The starting design is a 74-residue helical minibinder that lays its first and third helices against Ribonuclease P protein component 4 from Candidatus Methanomassiliicoccus intestinalis.

Starting design: QITEEIFEEINEKFQKALNILEAIKTGGKAEAAKLLGLDDEDDEDEIFEKALDLLEKFEKTFEKIIEEVDKEEQ

Target: MTKKRISSKEIRHISIDRINTLMQMARNESRYGNYIRSKRYVELARKISNKTKTSIPKGDLYCKTCLSPLIPGMNCRVRLNSGHLCIHCLNCGKIIRTSYAYKKSD

Folding the sequences together gives this model.
């Protein structure tokens, strides 16, 4: 072990990695039908994001209402309507609309 | 002053909690329960909740370290 001081940048990178890991575990549980466990992982990822003031990565989509991880083609539908991205959570029915500023479009 | 050694110790505890959660999936609930000190527990949902509580506890400790490092870097 070294006595090297660790920087806040290195530590925040680990927070982002932990959020990604938890969201990946949530998606895996959802794919196998373990929806209660899936929600628990999303809840923890949100707590980490809030407390460490780190953003949940854009690739880790989830429904803010029911806390399900969003997996296109499985538990949500993604539509591009007139410059808006619309995500319909099939678990709770919430519709998430965002402006054309979303870069992932078809 | 937060050193790399102190940080690594806390990170290892977080990884241990993750390993217990993986053991539920791959090694079964008995192995996970043993690692948690919950001998004879056979309710997989209870074992999962205990492992997740442990993970959250270590994450809270990690969050306090982030706050201390931020103050030291002013």
């Amino acid at each position: 072990m070294t006595k090297k001081r660790i920087s806040s940048k290195e530590i925040r990178h680990i927070s982002i990695d932990r959020i990604n890991t938890l969201m990946q575990m949530a998606r895996n549980e959802s794919r196998y039908g373990n929806y209660i466990r899936s929600k628990r992982y999303v809840e923890l990822a949100r707590k980490i994001s809030n407390k460490t003031k780190t953003s949940i990565p854009k690739g880790d989509l989830y429904c803010k209402t029911c806390l399900s991880p969003l997996i296109p083609g499985m538990n949500c539908r993604v539509r591009l309507n007139s410059g808006h991205l619309c995500i319909h959570c099939l678990n709770c029915g919430k519709i998430i609309r965002t402006s054309y500023a979303y870069k992932k479009s078809d | 002053q937060i050193t790399e050694e102190i940080f690594e110790e806390i990170n290892e505890k977080f990884q241990k909690a993750l390993n217990i959660l993986e053991a539920i999936k791959t090694g079964g609930k008995a192995e996970a329960a043993k690692l948690l000190g919950l001998d004879d527990e056979d309710d997989e949902d209870e074992i999962f909740e205990k492992a997740l509580d442990l993970l959250e506890k270590f994450e809270k400790t990690f969050e306090k370290i982030i706050e201390e490092v931020d103050k030291e870097e002013q």

Binder F7 rests on target I6, I11 and I14, binder F48 on target R37, R40 and Y41, and binder L55 on target L44. Around them, acidic side chains pair with the target's arginines and lysines. All structures and binding effects here are predicted by a model, not measured in a laboratory. Each candidate changes the baseline, the best binder so far.

Problem: What do E5R, L55Q, E56G and I66L do to the starting design?

Solution: The candidate is far inferior by the score and has no reliable pose. Binder L55 and E56 had covered target L44, and binder I66 had met target I11 and T52. Lost packing or a helix-weakening glycine could be responsible.

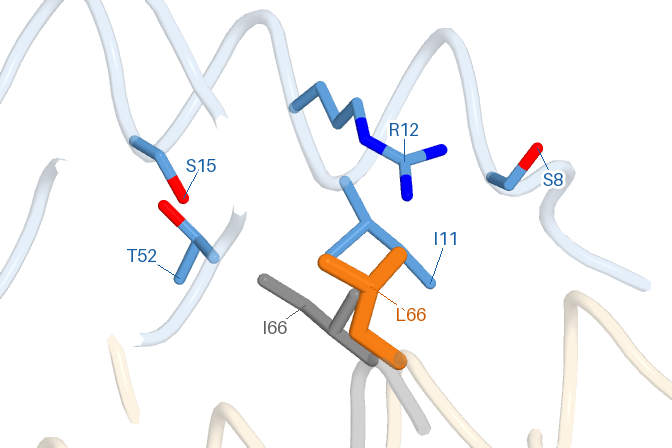
I66L near target I11 and T52, with the old side chain gray, the new orange and target residues blue. Throughout, dashed lines are the polar contacts of just the one model drawn; some don't hold up in repeat predictions, and the text doesn't count them.

Problem: How do F7E, N11D and D70N fare?

Solution: By the score, they are far inferior. Binder position 7 loses target I11, and position 70 its salt bridge to target R12. These losses probably outweigh binder D11 turning a hydrogen bond with target R18 into a salt bridge.

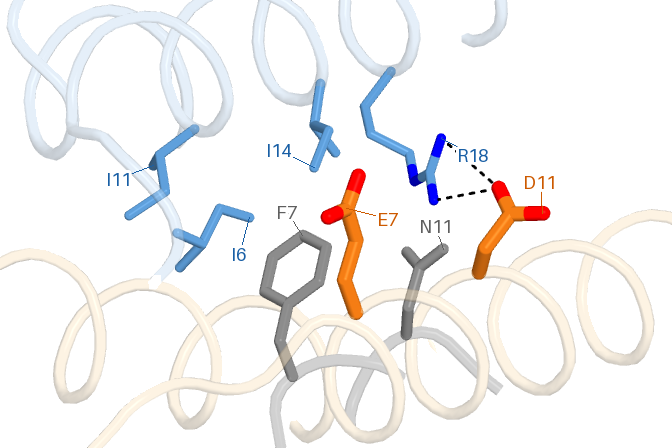
F7E and N11D beside target I6, I11, I14 and R18.

Problem: What follows from Q1D, L55I and E72V?

Solution: The result is inferior by the score. Binder I55 still meets target L44, but V72 cannot keep glutamate's salt bridge to target R5, a plausible cost.

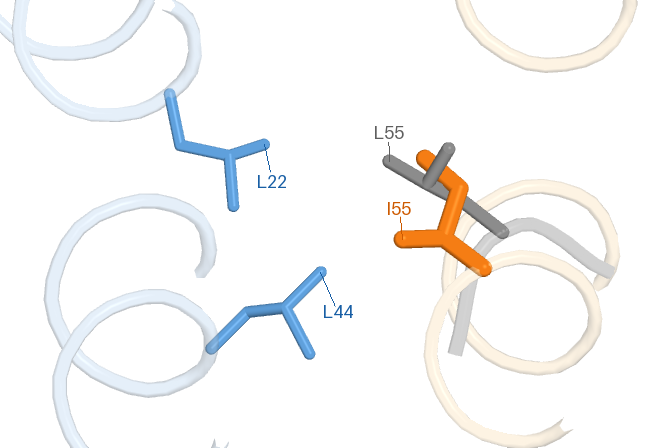
L55I with target L22 and L44.

Problem: Where do F14I, K25Q and D70E leave the design?

Solution: It is superior by the score and becomes the baseline. Binder K25 only grazed target N28 and E29, whereas glutamine, both donor and acceptor, hydrogen-bonds to each and to the target's M25 backbone. That may explain the gain, since binder I14 and E70 preserve contacts with target R18 and R12 respectively.

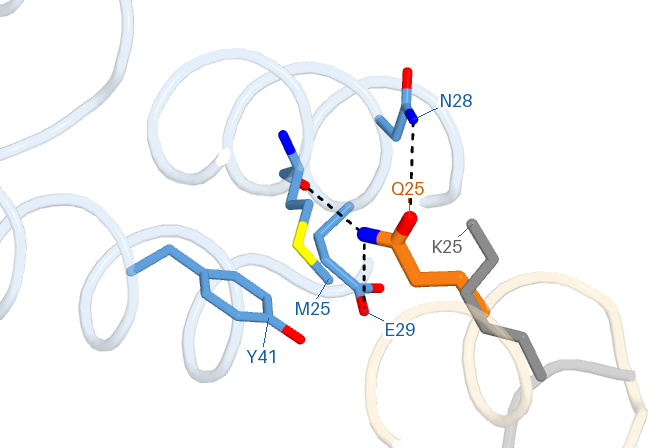
K25Q among target M25, N28 and E29.

Problem: What about L52M, F62V and E73D?

Solution: The score rates this candidate superior, so all three carry forward. Flexible binder M52 reaches target Y41 and L44 as well as R40. This perhaps offsets looser packing at binder position 62 and the loss of position 73's hydrogen bonds to target S8.

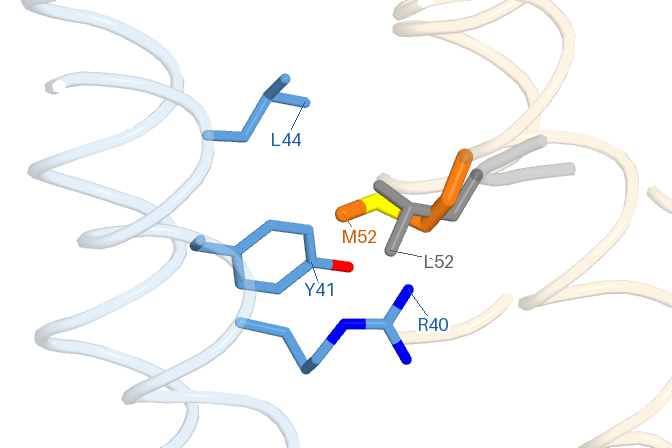
L52M with target R40, Y41 and L44.

Problem: How do E4Y, L18R and E63Q compare with the baseline?

Solution: They are far inferior by the score. The pose shifts, and the new side chains lie by target G59, Y100 and L80 respectively. Binder L18 had rested on target R18 and L22, where an arginine may be repelled.

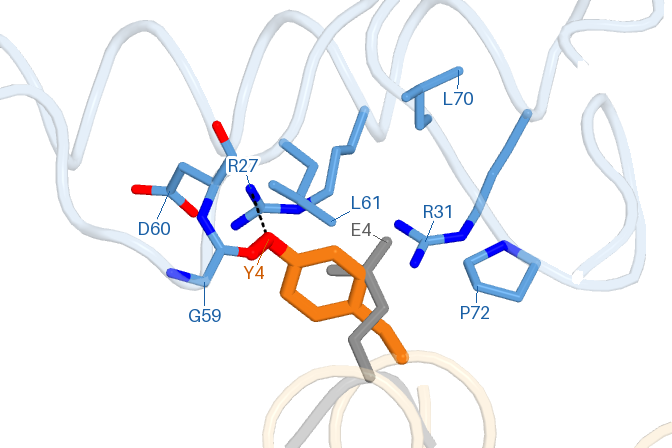
E4Y near target G59, D60 and L61, with the old binder laid onto the new pose.

Problem: What happens with L18F, E63K, I66Q and E70H?

Solution: This set is far inferior by the score. No dependable placement emerges, so new contacts are unknown. Removing acids beside target K51 and R12, and putting a polar group by target I11, may spoil the match.

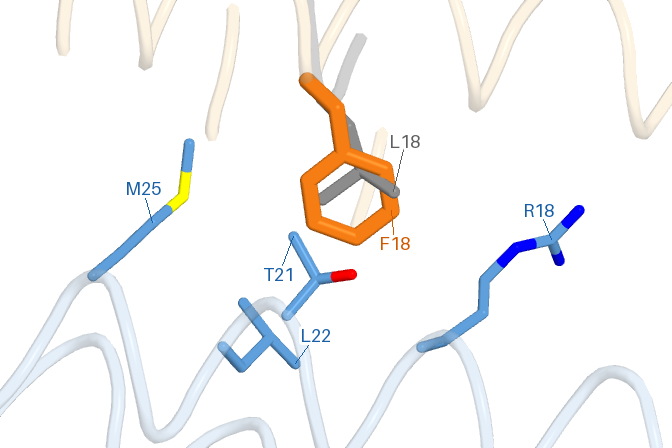
L18F near target R18, T21, L22 and M25.

Problem: What comes of E4L, N11D, I14F and I24L?

Solution: Superior by the score, this candidate becomes the baseline. Binder L4 stays against target K4 and I6, giving up a backbone hydrogen bond but removing a like charge near target E10. Binder D11 forms a salt bridge with target R18, and the restored F14 extends beyond that arginine to target L22 and I48. Binder position 24 remains marginal. Better charge matching and fuller packing may both contribute.

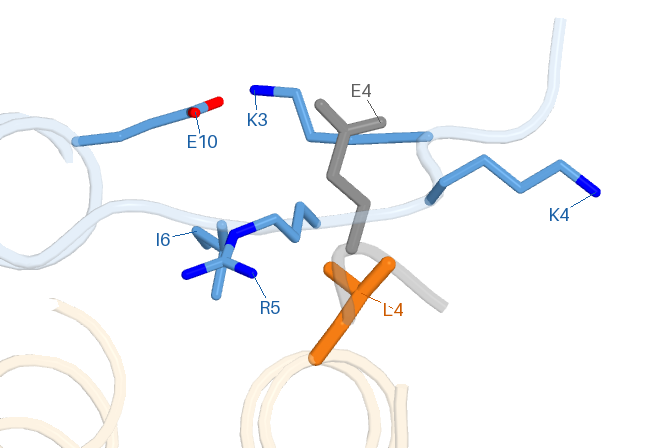
E4L beside target K4, I6 and E10.

Problem: How does the design respond to D11G, F14M, E59I and E72F?

Solution: It is far inferior by the score. Binder positions 11 and 59 lose salt bridges to target R18 and K51, and M14 misses target L22 and I48, which the ring reached. Any of these could matter.

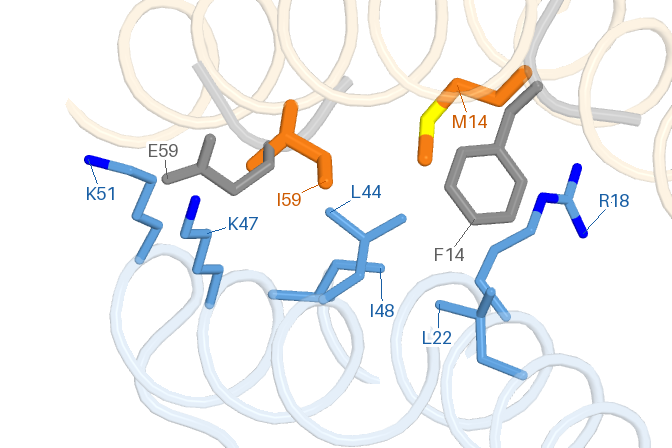
E59I and F14M with target R18, L22, I48 and K51.

Problem: What is the effect of L18M, F48E, E49T and M52A?

Solution: The score marks them far inferior. Binder E48 bonds to target R40 and Y41, but T49 loses the salt bridge to that arginine and A52 hardly reaches it. This patch seems to want broad nonpolar cover as well as charge.

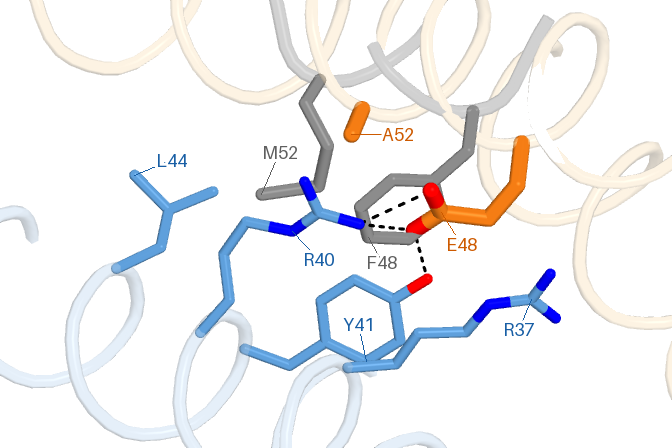
F48E and M52A near target R37, R40 and Y41.

Problem: Where do F7L, L21E and E49Q rank?

Solution: They come out far inferior by the score. Binder L7 falls short of target I11, and Q49 reduces a salt bridge with target R40 to a hydrogen bond. Binder E21 gains a hydrogen bond to target Y41 but approaches target E29, which likely repels it.

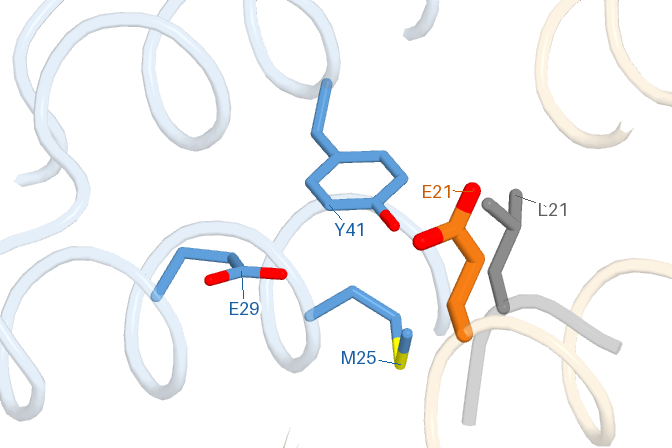
L21E among target M25, E29 and Y41.

Problem: What do E22L, V62F and D73E yield?

Solution: The candidate is inferior by the score. Binder L22 keeps target M25, while E73 trades a salt bridge with target R5 for hydrogen bonds to target S8. Binder F62 loses valine's contact with target T52, so its bulk apparently adds nothing here.

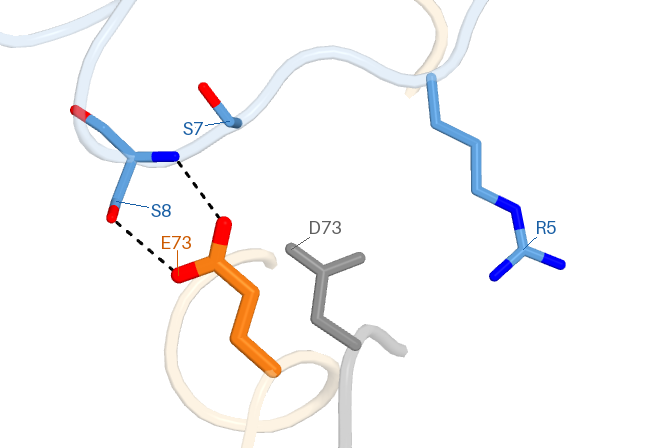
D73E with target R5, S7 and S8.

Problem: And if D73E comes with E44D and V69A?

Solution: The score is essentially level, and the baseline stays. Binder D44 retains the salt bridge to target R37, A69 keeps target S8 but loses I6 and S7, and binder E73 repeats its trade. That exchange alone therefore seems unlikely to explain the previous decline.

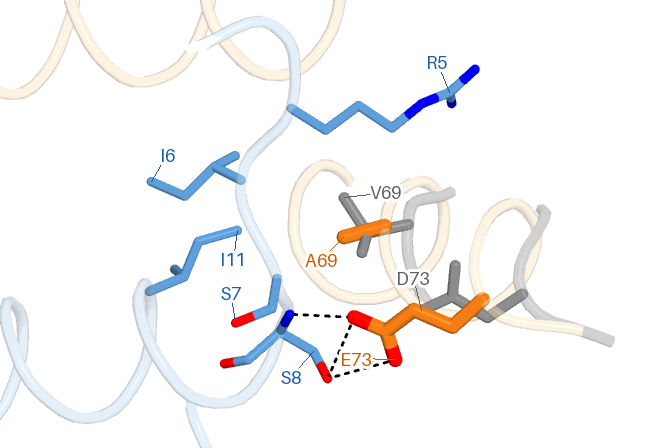
V69A and D73E beside target R5, I6, S7 and S8.

Problem: How do F7V, F48D and E63A perform?

Solution: By the score, the result is far inferior. Binder V7 holds only target I6, and D48 swaps aromatic packing for salt bridges to target R37 and R40. Binder A63 still meets target K51, leaving the two lost rings as the likelier causes.

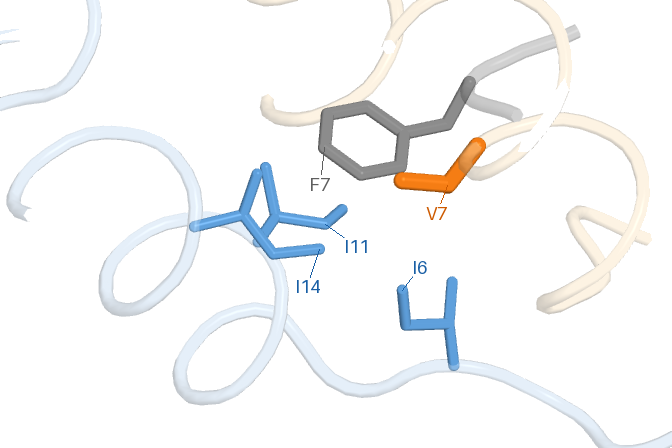
F7V near target I6, I11 and I14.

Problem: What results from D11L, E44Q, L55Y and E63Y?

Solution: This combination is far inferior by the score. The tyrosines add contacts with target L22 and T52, but salt bridges to target R18 and R37 vanish. Binder F14 also leaves target L22 and I48, possibly crowded by Y55.

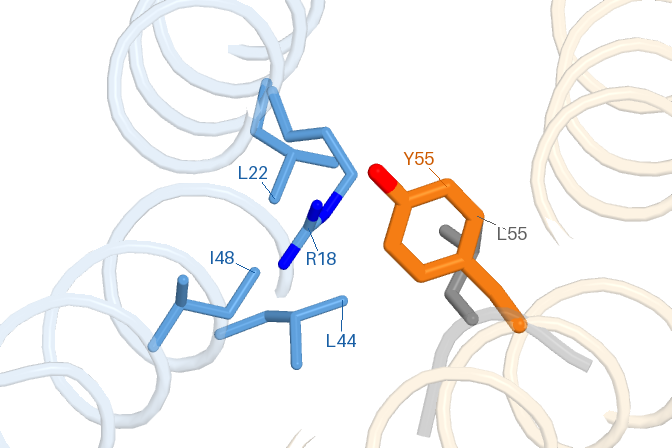
L55Y among target R18, L22, L44 and I48.

Problem: How does a candidate with L4A, M52T and E56W compare?

Solution: It roughly ties on the score and is not kept. Binder A4 retains target K4 and I6, while position 52 largely withdraws from target R40 and Y41. Binder W56 gives up a salt bridge to target R40 but covers target L44 and K47, perhaps compensating.

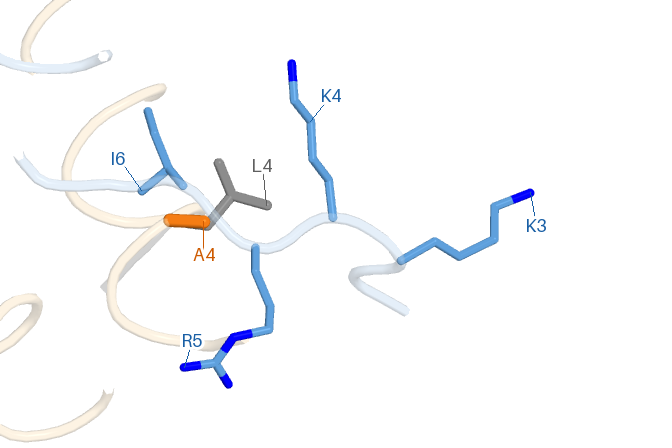
L4A beside target K4, R5 and I6.

Problem: What do F7M, L55A and I66D bring?

Solution: The design is far inferior by the score. Binder positions 7 and 66 both lose target I11, and A55 scarcely reaches target L44. A new salt bridge from binder D66 to target R12 apparently cannot replace that hydrophobic packing.

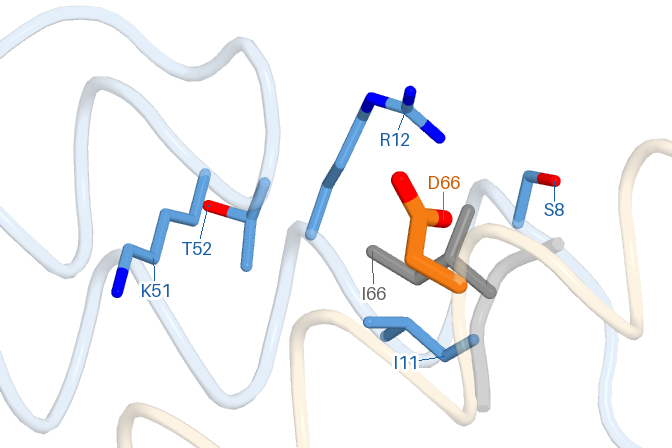
I66D with target I11, R12 and T52.

Problem: What about E44S, D45N, V69A and E70K?

Solution: The score places them far inferior. Two salt bridges to target R37 become hydrogen bonds, and binder A69 only brushes target S8. Binder K70 abandons target R12 and sits near the like-charged target K53. Since V69A appeared in a tied candidate, the charge changes are the likelier cause.

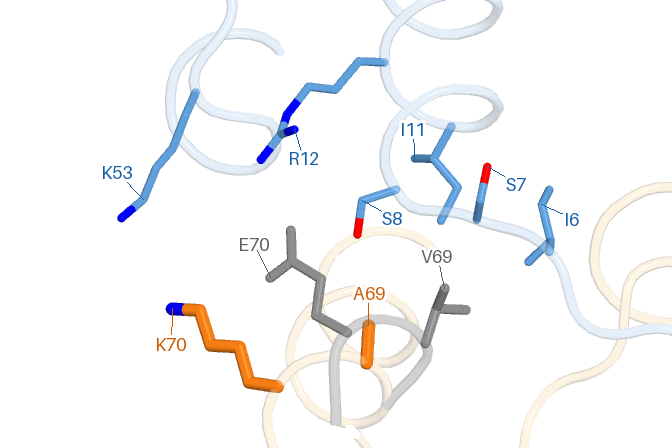
V69A and E70K near target S8, R12 and K53.

The best design carries E4L, N11D, I24L, K25Q, L52M, F62V, D70E and E73D. It is far superior to the start by the score, with a confidently predicted interface.

Final design: QITLEIFEEIDEKFQKALNILEALQTGGKAEAAKLLGLDDEDDEDEIFEKAMDLLEKFEKTVEKIIEEVEKEDQ

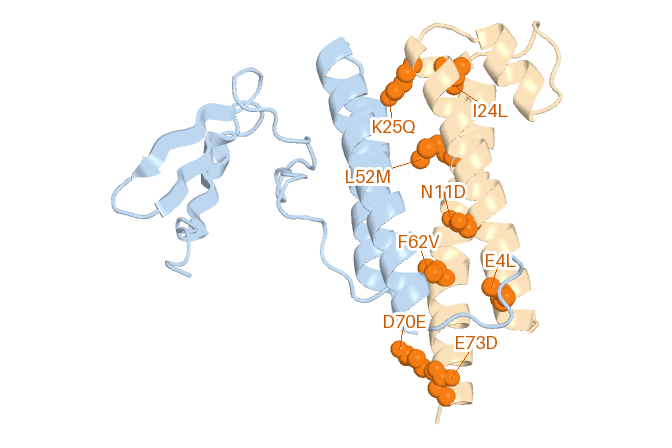
The final complex, target pale blue and binder pale orange, with side chains that differ from the start as orange spheres.

The predictions favor a nonpolar face edged with acids, although grouped changes leave each position's role an inference. They prefer binder F7 on target I6, I11 and I14, binder F48 on target R37, R40 and Y41, and aliphatic binder L55 and I66 on target L44 and I11 respectively. At binder position 14, phenylalanine reaches furthest, though isoleucine also appears in an improved design. Acids at binder positions 11, 44, 45, 49, 59 and 70 suit target R18, R37, R40, K51 and R12, while a neutral amide at binder position 25 suits target E29.

Binder positions 52, 56, 69 and 73 appear more tolerant. The predictions disfavor replacing the rings at 7 and 48, putting charge at the nonpolar positions 18, 21 and 66, and neutralizing or reversing the acids that face the target's arginines.